# Swapping residues in a nanobody against a staphylococcal LSM domain protein

Target, an LSM domain protein from Staphylococcus marylandisciuri: MSFKLWEFEYKQVEMRLDNGKILKGTAFDFDDKEDNDSGYDSISIKTAGGTFDIDENRIVSIKEIK

Starting nanobody: QVQLQESGGGLVQPGGSLRLSCAASGSISGRNYMGWYRQAPGKQREPVAISPSDGRTYYAEPVKGRFTISRDNAQNKVYLQMNSLKPEDTAVYYCWLKFARSSDASWGQGTQVTVSS

This is the structural model for those sequences.
Amino acid sequence: MSFKLWEFEYKQVEMRLDNGKILKGTAFDFDDKEDNDSGYDSISIKTAGGTFDIDENRIVSIKEIK
Amino acid sequence: QVQLQESGGGLVQPGGSLRLSCAASGSISGRNYMGWYRQAPGKQREPVAISPSDGRTYYAEPVKGRFTISRDNAQNKVYLQMNSLKPEDTAVYYCWLKFARSSDASWGQGTQVTVSS
């Protein structure tokens, strides 16, 4: 499924991954699939446990939280 | 360092049009994203439209079909043509630039767009 990841830039999000992990934090640093070696859009998330760069194909769901 | 300067905001009636411009200056090399965010009073800043330097375009759903983003890469300018304006489009519009594969982003000071009869 294709998400509009760029729309979440600078927002607080909850992101569910294909390995069952749930990440909560600030989304930032959207990169278009043409700029990524993976060939997928990507977005980073800054969480209490660290910062992660996540390709779209790993994302099951993403939503803004307050 | 990149500096962004917006222009073209103003007061317009519902159904009207405005064209925003943004000039980027400073060290601009490599692939980048330029675009527009907006913030209405009491609301969070939200995306409007962005364009990577390769000419693709992305639009937020509320503006699709009404707004058009375009770029002049030779002059490092980005434009937002806003047609069929609605009161809900009232906000401060910010120009934005981010380099590809970098977290560095630059923001303009904003230009007010008011849609009211």
């Amino acid at each position: 499924m294709s998400f509009k990841l760029w729309e979440f830039e600078y927002k607080q999000v909850e992101m569910r991954l294909d390995n069952g992990k749930i990440l909560k934090g600030t989304a930032f640093d959207f990169d278009d699939k043409e700029d990524n070696d993976s060939g997928y859009d990507s977005i980073s998330i800054k969480t209490a446990g660290g910062t992660f760069d996540i390709d779209e194909n790993r994302i099951v769901s993403i939503k803004e939280i307050k | 360092q990149v500096q962004l300067q917006e222009s073209g905001g103003g007061l317009v009636q519902p159904g009207g049009s405005l064209r925003l411009s943004c000039a980027a200056s400073g060290s601009i090399s490599g692939r980048n994203y330029m675009g527009w965010y907006r913030q209405a009073p009491g609301k969070q800043r939200e995306p409007v439209a962005i364009s990577p330097s390769d000419g693709r375009t992305y639009y937020a759903e509320p503006v699709k079909g009404r707004f058009t983003i375009s770029r002049d890469n030779a002059q490092n300018k980005v434009y937002l043509q806003m047609n069929s304006l609605k009161p809900e489009d009232t906000a401060v519009y910010y120009c934005w630039l981010k380099f590809a594969r970098s977290s560095d982003a630059s923001w303009g000071q904003g230009t007010q767009v008011t849609v009211s009869s």

The site includes helical W6 and E7, strand residues Y10, K11, Q12, F28 and E64, and a largely acidic stretch from D29 to D37. Numbering is sequential along each chain, without an antibody scheme. All structures and outcomes here are computed, and none is measured. Each mutant is compared with the parent, the best design so far.

## 1. I50L, A100P, S103A

The binder takes I50L in CDR2, with A100P and S103A in CDR3. The starting design has no reliable pose, so the old residues have no known partners. The predicted outcome is no real change in binding. The mutant's placement is equally uncertain, and the parent stays.

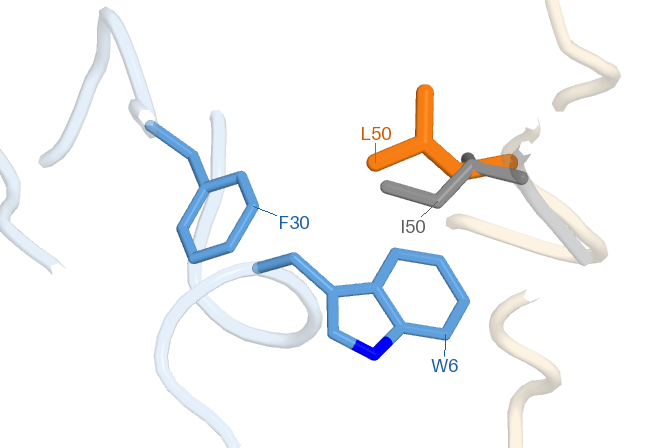
Binder swap I50L with target W6 and F30, showing the old side chain in gray, the new one in orange and target residues in blue. Dashes in these pictures mark polar contacts in a single prediction; a bond that most other predictions lack is treated as absent in the text.

## 2. R56S, Y58V, R101N

R56S and Y58V in CDR2 and R101N in CDR3 shorten side chains whose contacts are still undefined. The prediction: a worse binder. No trustworthy pose emerges, and the swaps are dropped. Losing arginines against an acidic target could be costly, but no contacts confirm this.

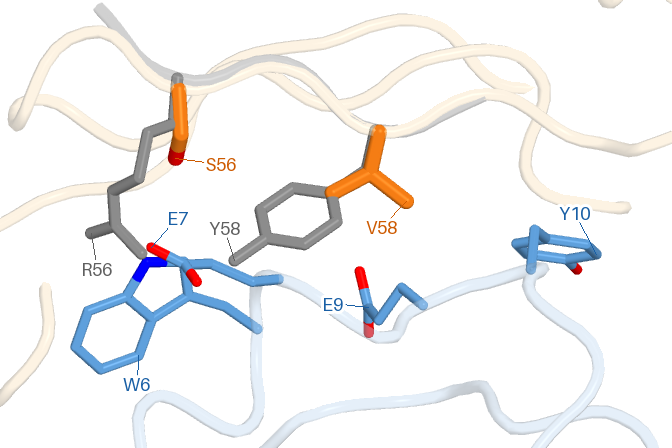
Y58V and R56S with target W6, E7, E9 and Y10, the old binder laid onto the new pose.

## 3. G30S, Y58K, Y59Q

G30S falls in CDR1, and Y58K and Y59Q in CDR2, again with no old contacts to go on. Edited this way, the binder is expected to bind more strongly, and the mutant becomes the parent.

A credible pose appears. Binder K58 lies against target W6 and F30 and forms a salt bridge with D32. Q59 grazes target W6 and E7, while S30 has no consistent partner. Lysine plausibly suits a spot where aromatic rings border an acid, though no swap is isolated.

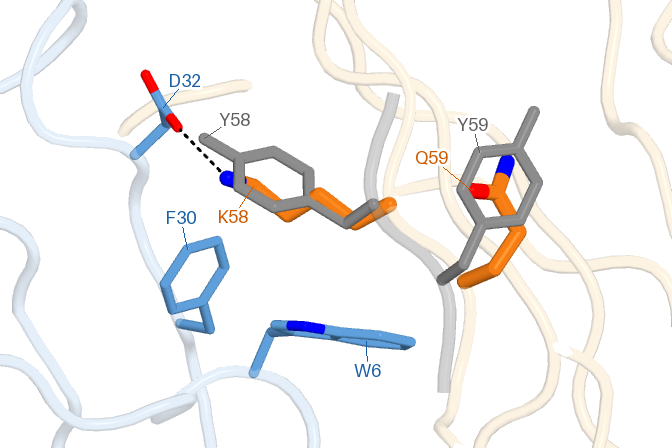
Y58K and Y59Q with target W6, F30 and D32.

## 4. R56G

Binder R56, in CDR2, sits close to the like charge of target K33. Where R56G is made, predicted affinity slips. The pose becomes uncertain, and the parent stays. Any relief from repulsion seems outweighed, perhaps because arginine complements the surrounding acids or because glycine loosens the loop.

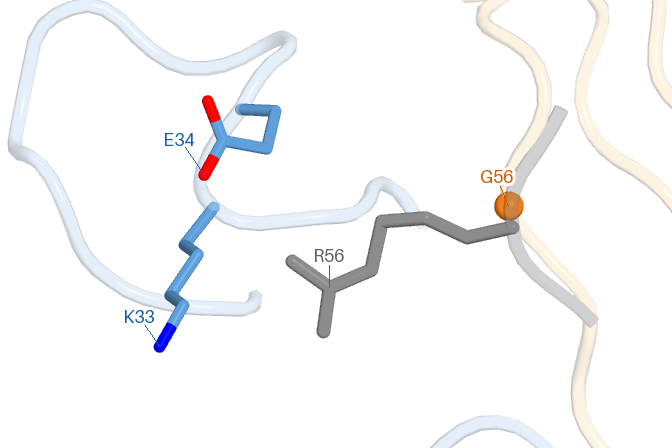
R56G with target K33 and E34.

## 5. S53N

Binder S53, also in CDR2, only brushes target D35. Introducing S53N is predicted to lower binding. The model no longer places the binder reliably, and the swap is dropped. So faint a contact explains little, though the larger amide may fit poorly here.

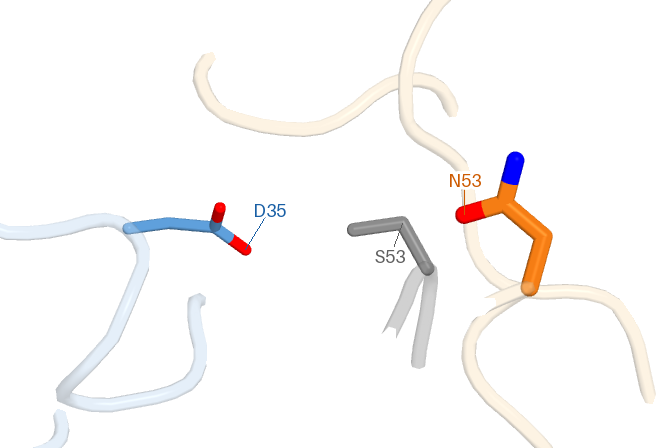
S53N with target D35.

## 6. K58L, A100Y, S102R

K58L replaces the CDR2 lysine that meets target W6, F30 and D32. In CDR3, A100Y enlarges a residue resting on target D35, and S102R replaces one skimming D29 and D31. The computed outcome is a large loss of binding, so the parent stays.

No dependable pose survives. Leucine cannot form a salt bridge, and tyrosine may crowd D35, but the swaps' effects cannot be separated.

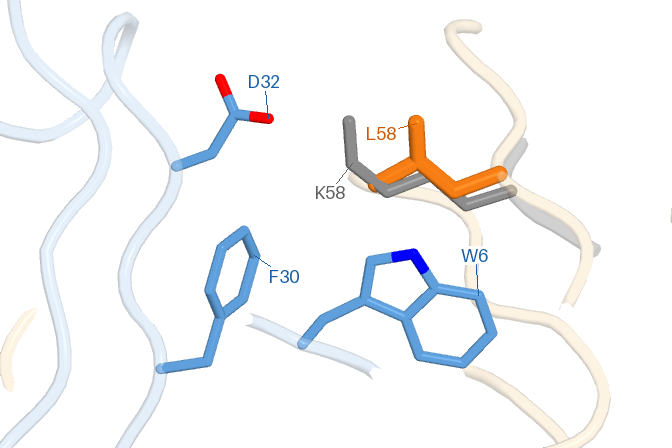
K58L with target W6, F30 and D32.

## 7. P52L

Binder P52, in CDR2, makes only glancing contact with target D32. The prediction for P52L: a far better binder, which becomes the parent.

L52 packs against D32, and the interface shifts. In the binder's framework, Y37 gains a hydrogen bond to target W6, Q44 gains one to E64, and A60 settles against E7. Binder Y33 loses its packing on D32, I50 its packing on F30, and K58 its salt bridge. Leucine's reach, or a backbone freed from proline, probably lets the whole nanobody seat better.

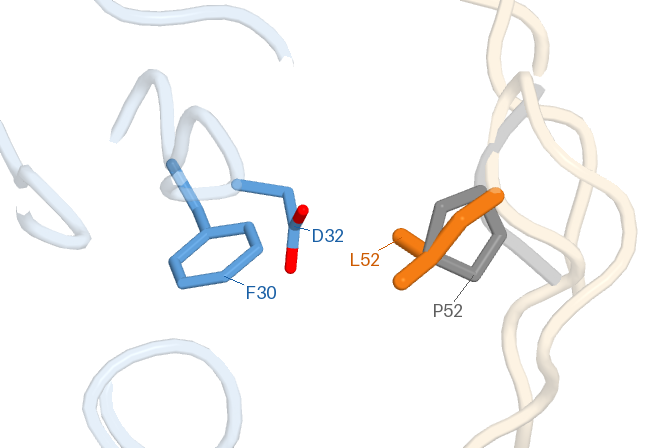
P52L with target F30 and D32.

## 8. D54R, K98R, R101K

This mutant combines D54R in CDR2 with K98R and R101K in CDR3. Binder D54 lies near the like charge of target D32. K98 forms salt bridges with target D29 and D31 and hydrogen-bonds to the F30 backbone. R101 bridges to target D37, rests on D35 and bonds to D31 through its own backbone. So edited, the binder is expected to bind less strongly, and the parent stays.

R54 packs on target E34, and R98 keeps the lysine's bonds while adding packing on D29. K101 keeps the backbone bond, leans on D31 and bonds to N36, but gives up D35 and D37. Binder Q44 also loses E64. These lost contacts may explain the drop, though no swap is tested alone.

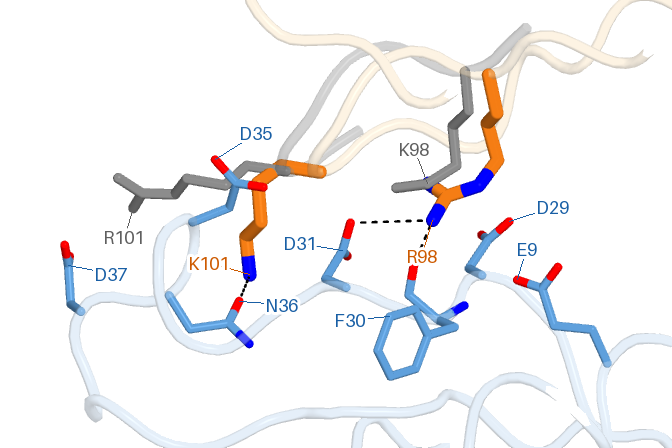
K98R and R101K with target E9, D29, F30, D31, D35, N36 and D37.

## 9. A100P

Binder A100, in CDR3, rests against target D35. Where A100P is made, modelled affinity climbs, and the swap is carried forward. P100 touches the same residue, so contacts alone do not explain the gain. Proline may stiffen the loop between K98 and R101 in a shape that suits the target's acids.

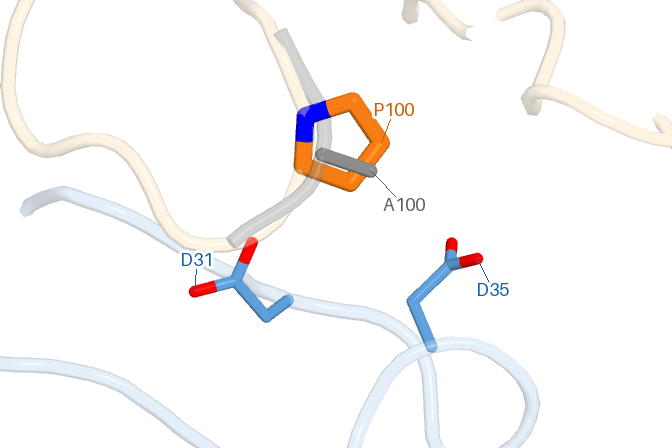
A100P with target D31 and D35.

## 10. N32T, S103A, D104Y

N32T lies in CDR1, and S103A and D104Y in CDR3. Binder N32 and D104 have no lasting target contact, and S103 just reaches target F28 and D29. Introducing these swaps should leave predicted binding intact, and the parent stays. A103 makes the same light contact, while T32 and Y104 find no partner, suggesting that all are peripheral.

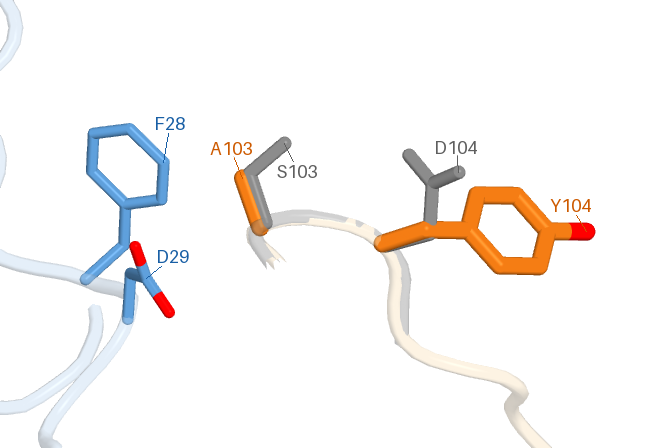
S103A and D104Y with target F28 and D29.

## 11. S103A

S103A now comes alone, removing the hydroxyl from the CDR3 residue that grazes target F28 and D29. The computed outcome is no real change in binding. Alanine grazes the same pair, so the hydroxyl appears dispensable. The parent keeps its serine.

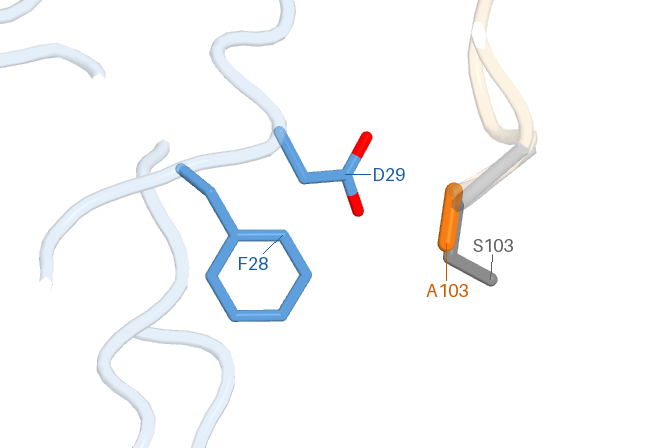
S103A with target F28 and D29.

## 12. I50L, F99Y, S103A

I50L reshapes a CDR2 side chain that packs on target W6. In CDR3, F99Y alters a residue with no regular partner, and S103A again trims the one beside target F28 and D29. The prediction: a better binder, and all three swaps enter the parent.

L50 now reaches both W6 and F30. Y99 stays unengaged, A103 remains marginal, and binder K98 loses some packing on D29. Since S103A alone is neutral, the gain probably comes from the other swaps. Leucine's fit against the rings is the visible candidate, but an indirect effect of Y99 remains possible. I50L brings no gain in mutant 1, so context may matter.

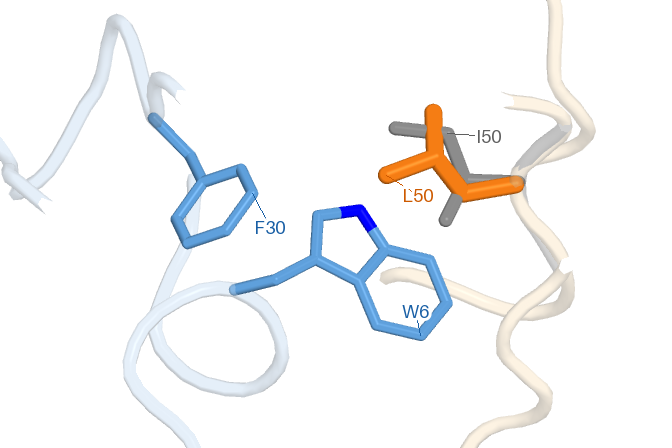
I50L with target W6 and F30.

## 13. P100K

Binder P100 sits against target D35. If it is edited by P100K, the nanobody is expected to bind less strongly, so proline stays. K100 keeps the packing and adds a salt bridge to D35, but binder R31 in CDR1 loses its own bridge to that residue. Lysine seems merely to displace an existing partner while giving up proline's rigidity.

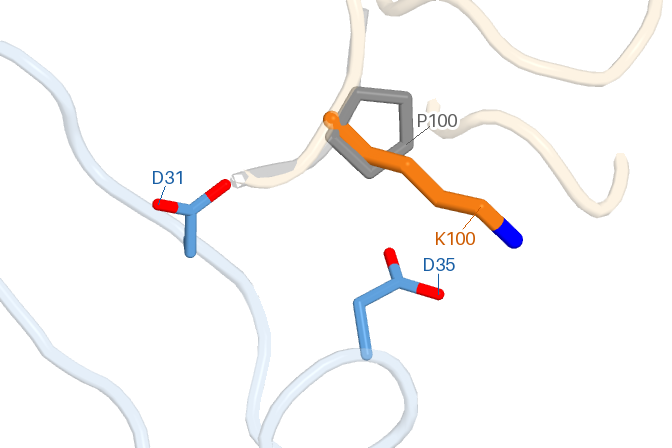
P100K with target D31 and D35.

## 14. W96Y

Binder W96, at the base of CDR3, packs on target Y10 and hydrogen-bonds to it. Where W96Y is made, predicted affinity is preserved, and the parent stays. Y96 only skims target E9 and Y10. Binder Y37 gains packing on E9, while Q44 loses it on K11 and L50 on F30. The interface apparently adjusts to the smaller ring, although the contacts do not fully explain the tie.

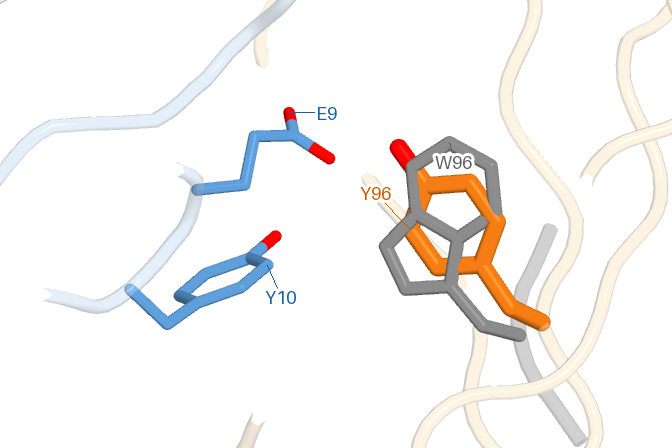
W96Y with target E9 and Y10.

## 15. S53N, R56N, P100D

S53N and R56N alter CDR2, and P100D alters CDR3. Binder S53 brushes target D35 and P100 packs on it, while R56 now forms a salt bridge with D32, still near K33. Introducing these swaps is predicted to lower binding sharply, and they are dropped.

The pose is no longer reliable. P100D would set one acid beside another, R56N removes a bridging charge, and S53N is already unfavorable alone in an earlier parent. Each could contribute.

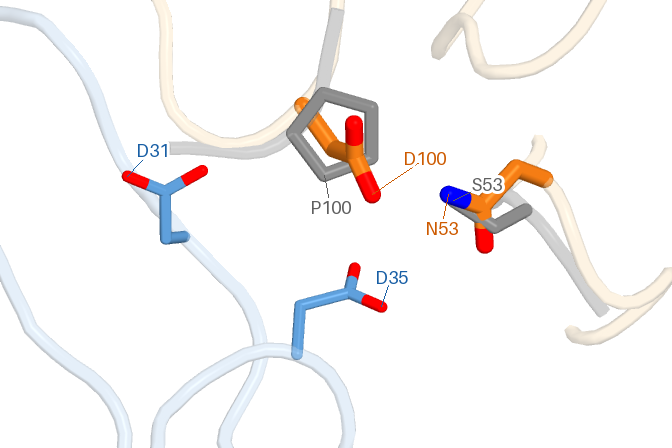
P100D and S53N with target D31 and D35.

## 16. R56A, W96L, R101N

R56A removes the CDR2 arginine paired with target D32. In CDR3, W96L replaces the ring bonded to target Y10, and R101N replaces the arginine that meets D31, D35 and D37. The modelled outcome is a large loss of binding, and the parent stays. The binder has no convincing placement, plausibly because it loses charge pairing and aromatic contact together. No single swap can be blamed.

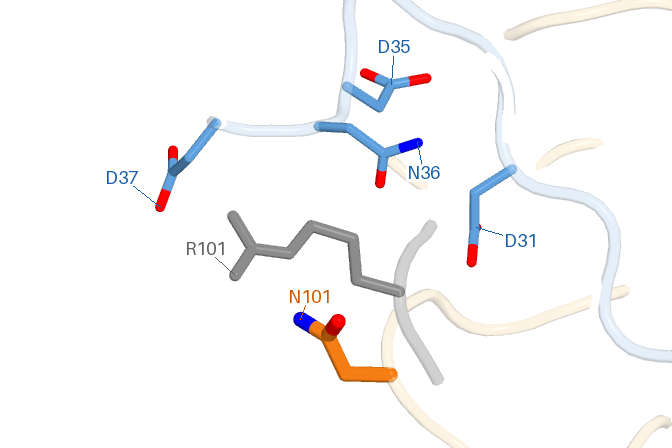
R101N with target D31, D35, N36 and D37, the mutant laid onto the earlier design's pose.

## The best design and what the target favors

Mutant 12 is the best overall, carrying G30S, I50L, P52L, Y58K, Y59Q, F99Y, A100P and S103A. It has a confident modelled interface and is predicted to bind far better than the start.

Final nanobody: QVQLQESGGGLVQPGGSLRLSCAASGSISSRNYMGWYRQAPGKQREPVALSLSDGRTKQAEPVKGRFTISRDNAQNKVYLQMNSLKPEDTAVYYCWLKYPRSADASWGQGTQVTVSS

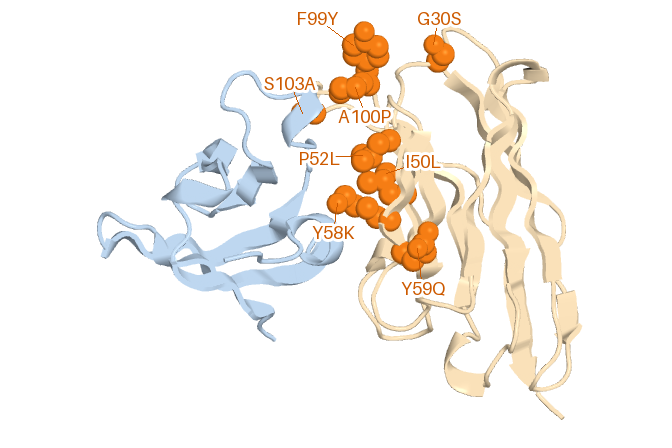
The whole final complex, with the target pale blue, the binder pale orange and side chains that differ from the start as orange spheres.

The predictions favor positive charges placed along the target's acidic stretch: binder K98 at D29 and D31, R56 at D32, R31 at D35 and R101 at D37. Binder Y33 adds packing and hydrogen bonds there. The clearest isolated gains come from leucine at binder position 52, against D32, and proline at 100, against D35.

The target's aromatic residues appear to want hydrocarbon packing. Binder L50 and K58 cover W6 and F30, while Y37, W96 and W107 meet Y10, with tyrosine tolerated at 96. The framework extends the interface, with P47 and A60 against target W6 and E7, Q44 bonded to Q12 and E64, and E61 paired with K4. Binder positions 32, 103 and 104 appear permissive.

The predictions disfavor glycine at binder position 56, asparagine at 53, and a lysine at 100 that competes for D35. On the weaker evidence of combined swaps, they also argue against an acid or a bulky ring at 100 and against replacing K58 or R101.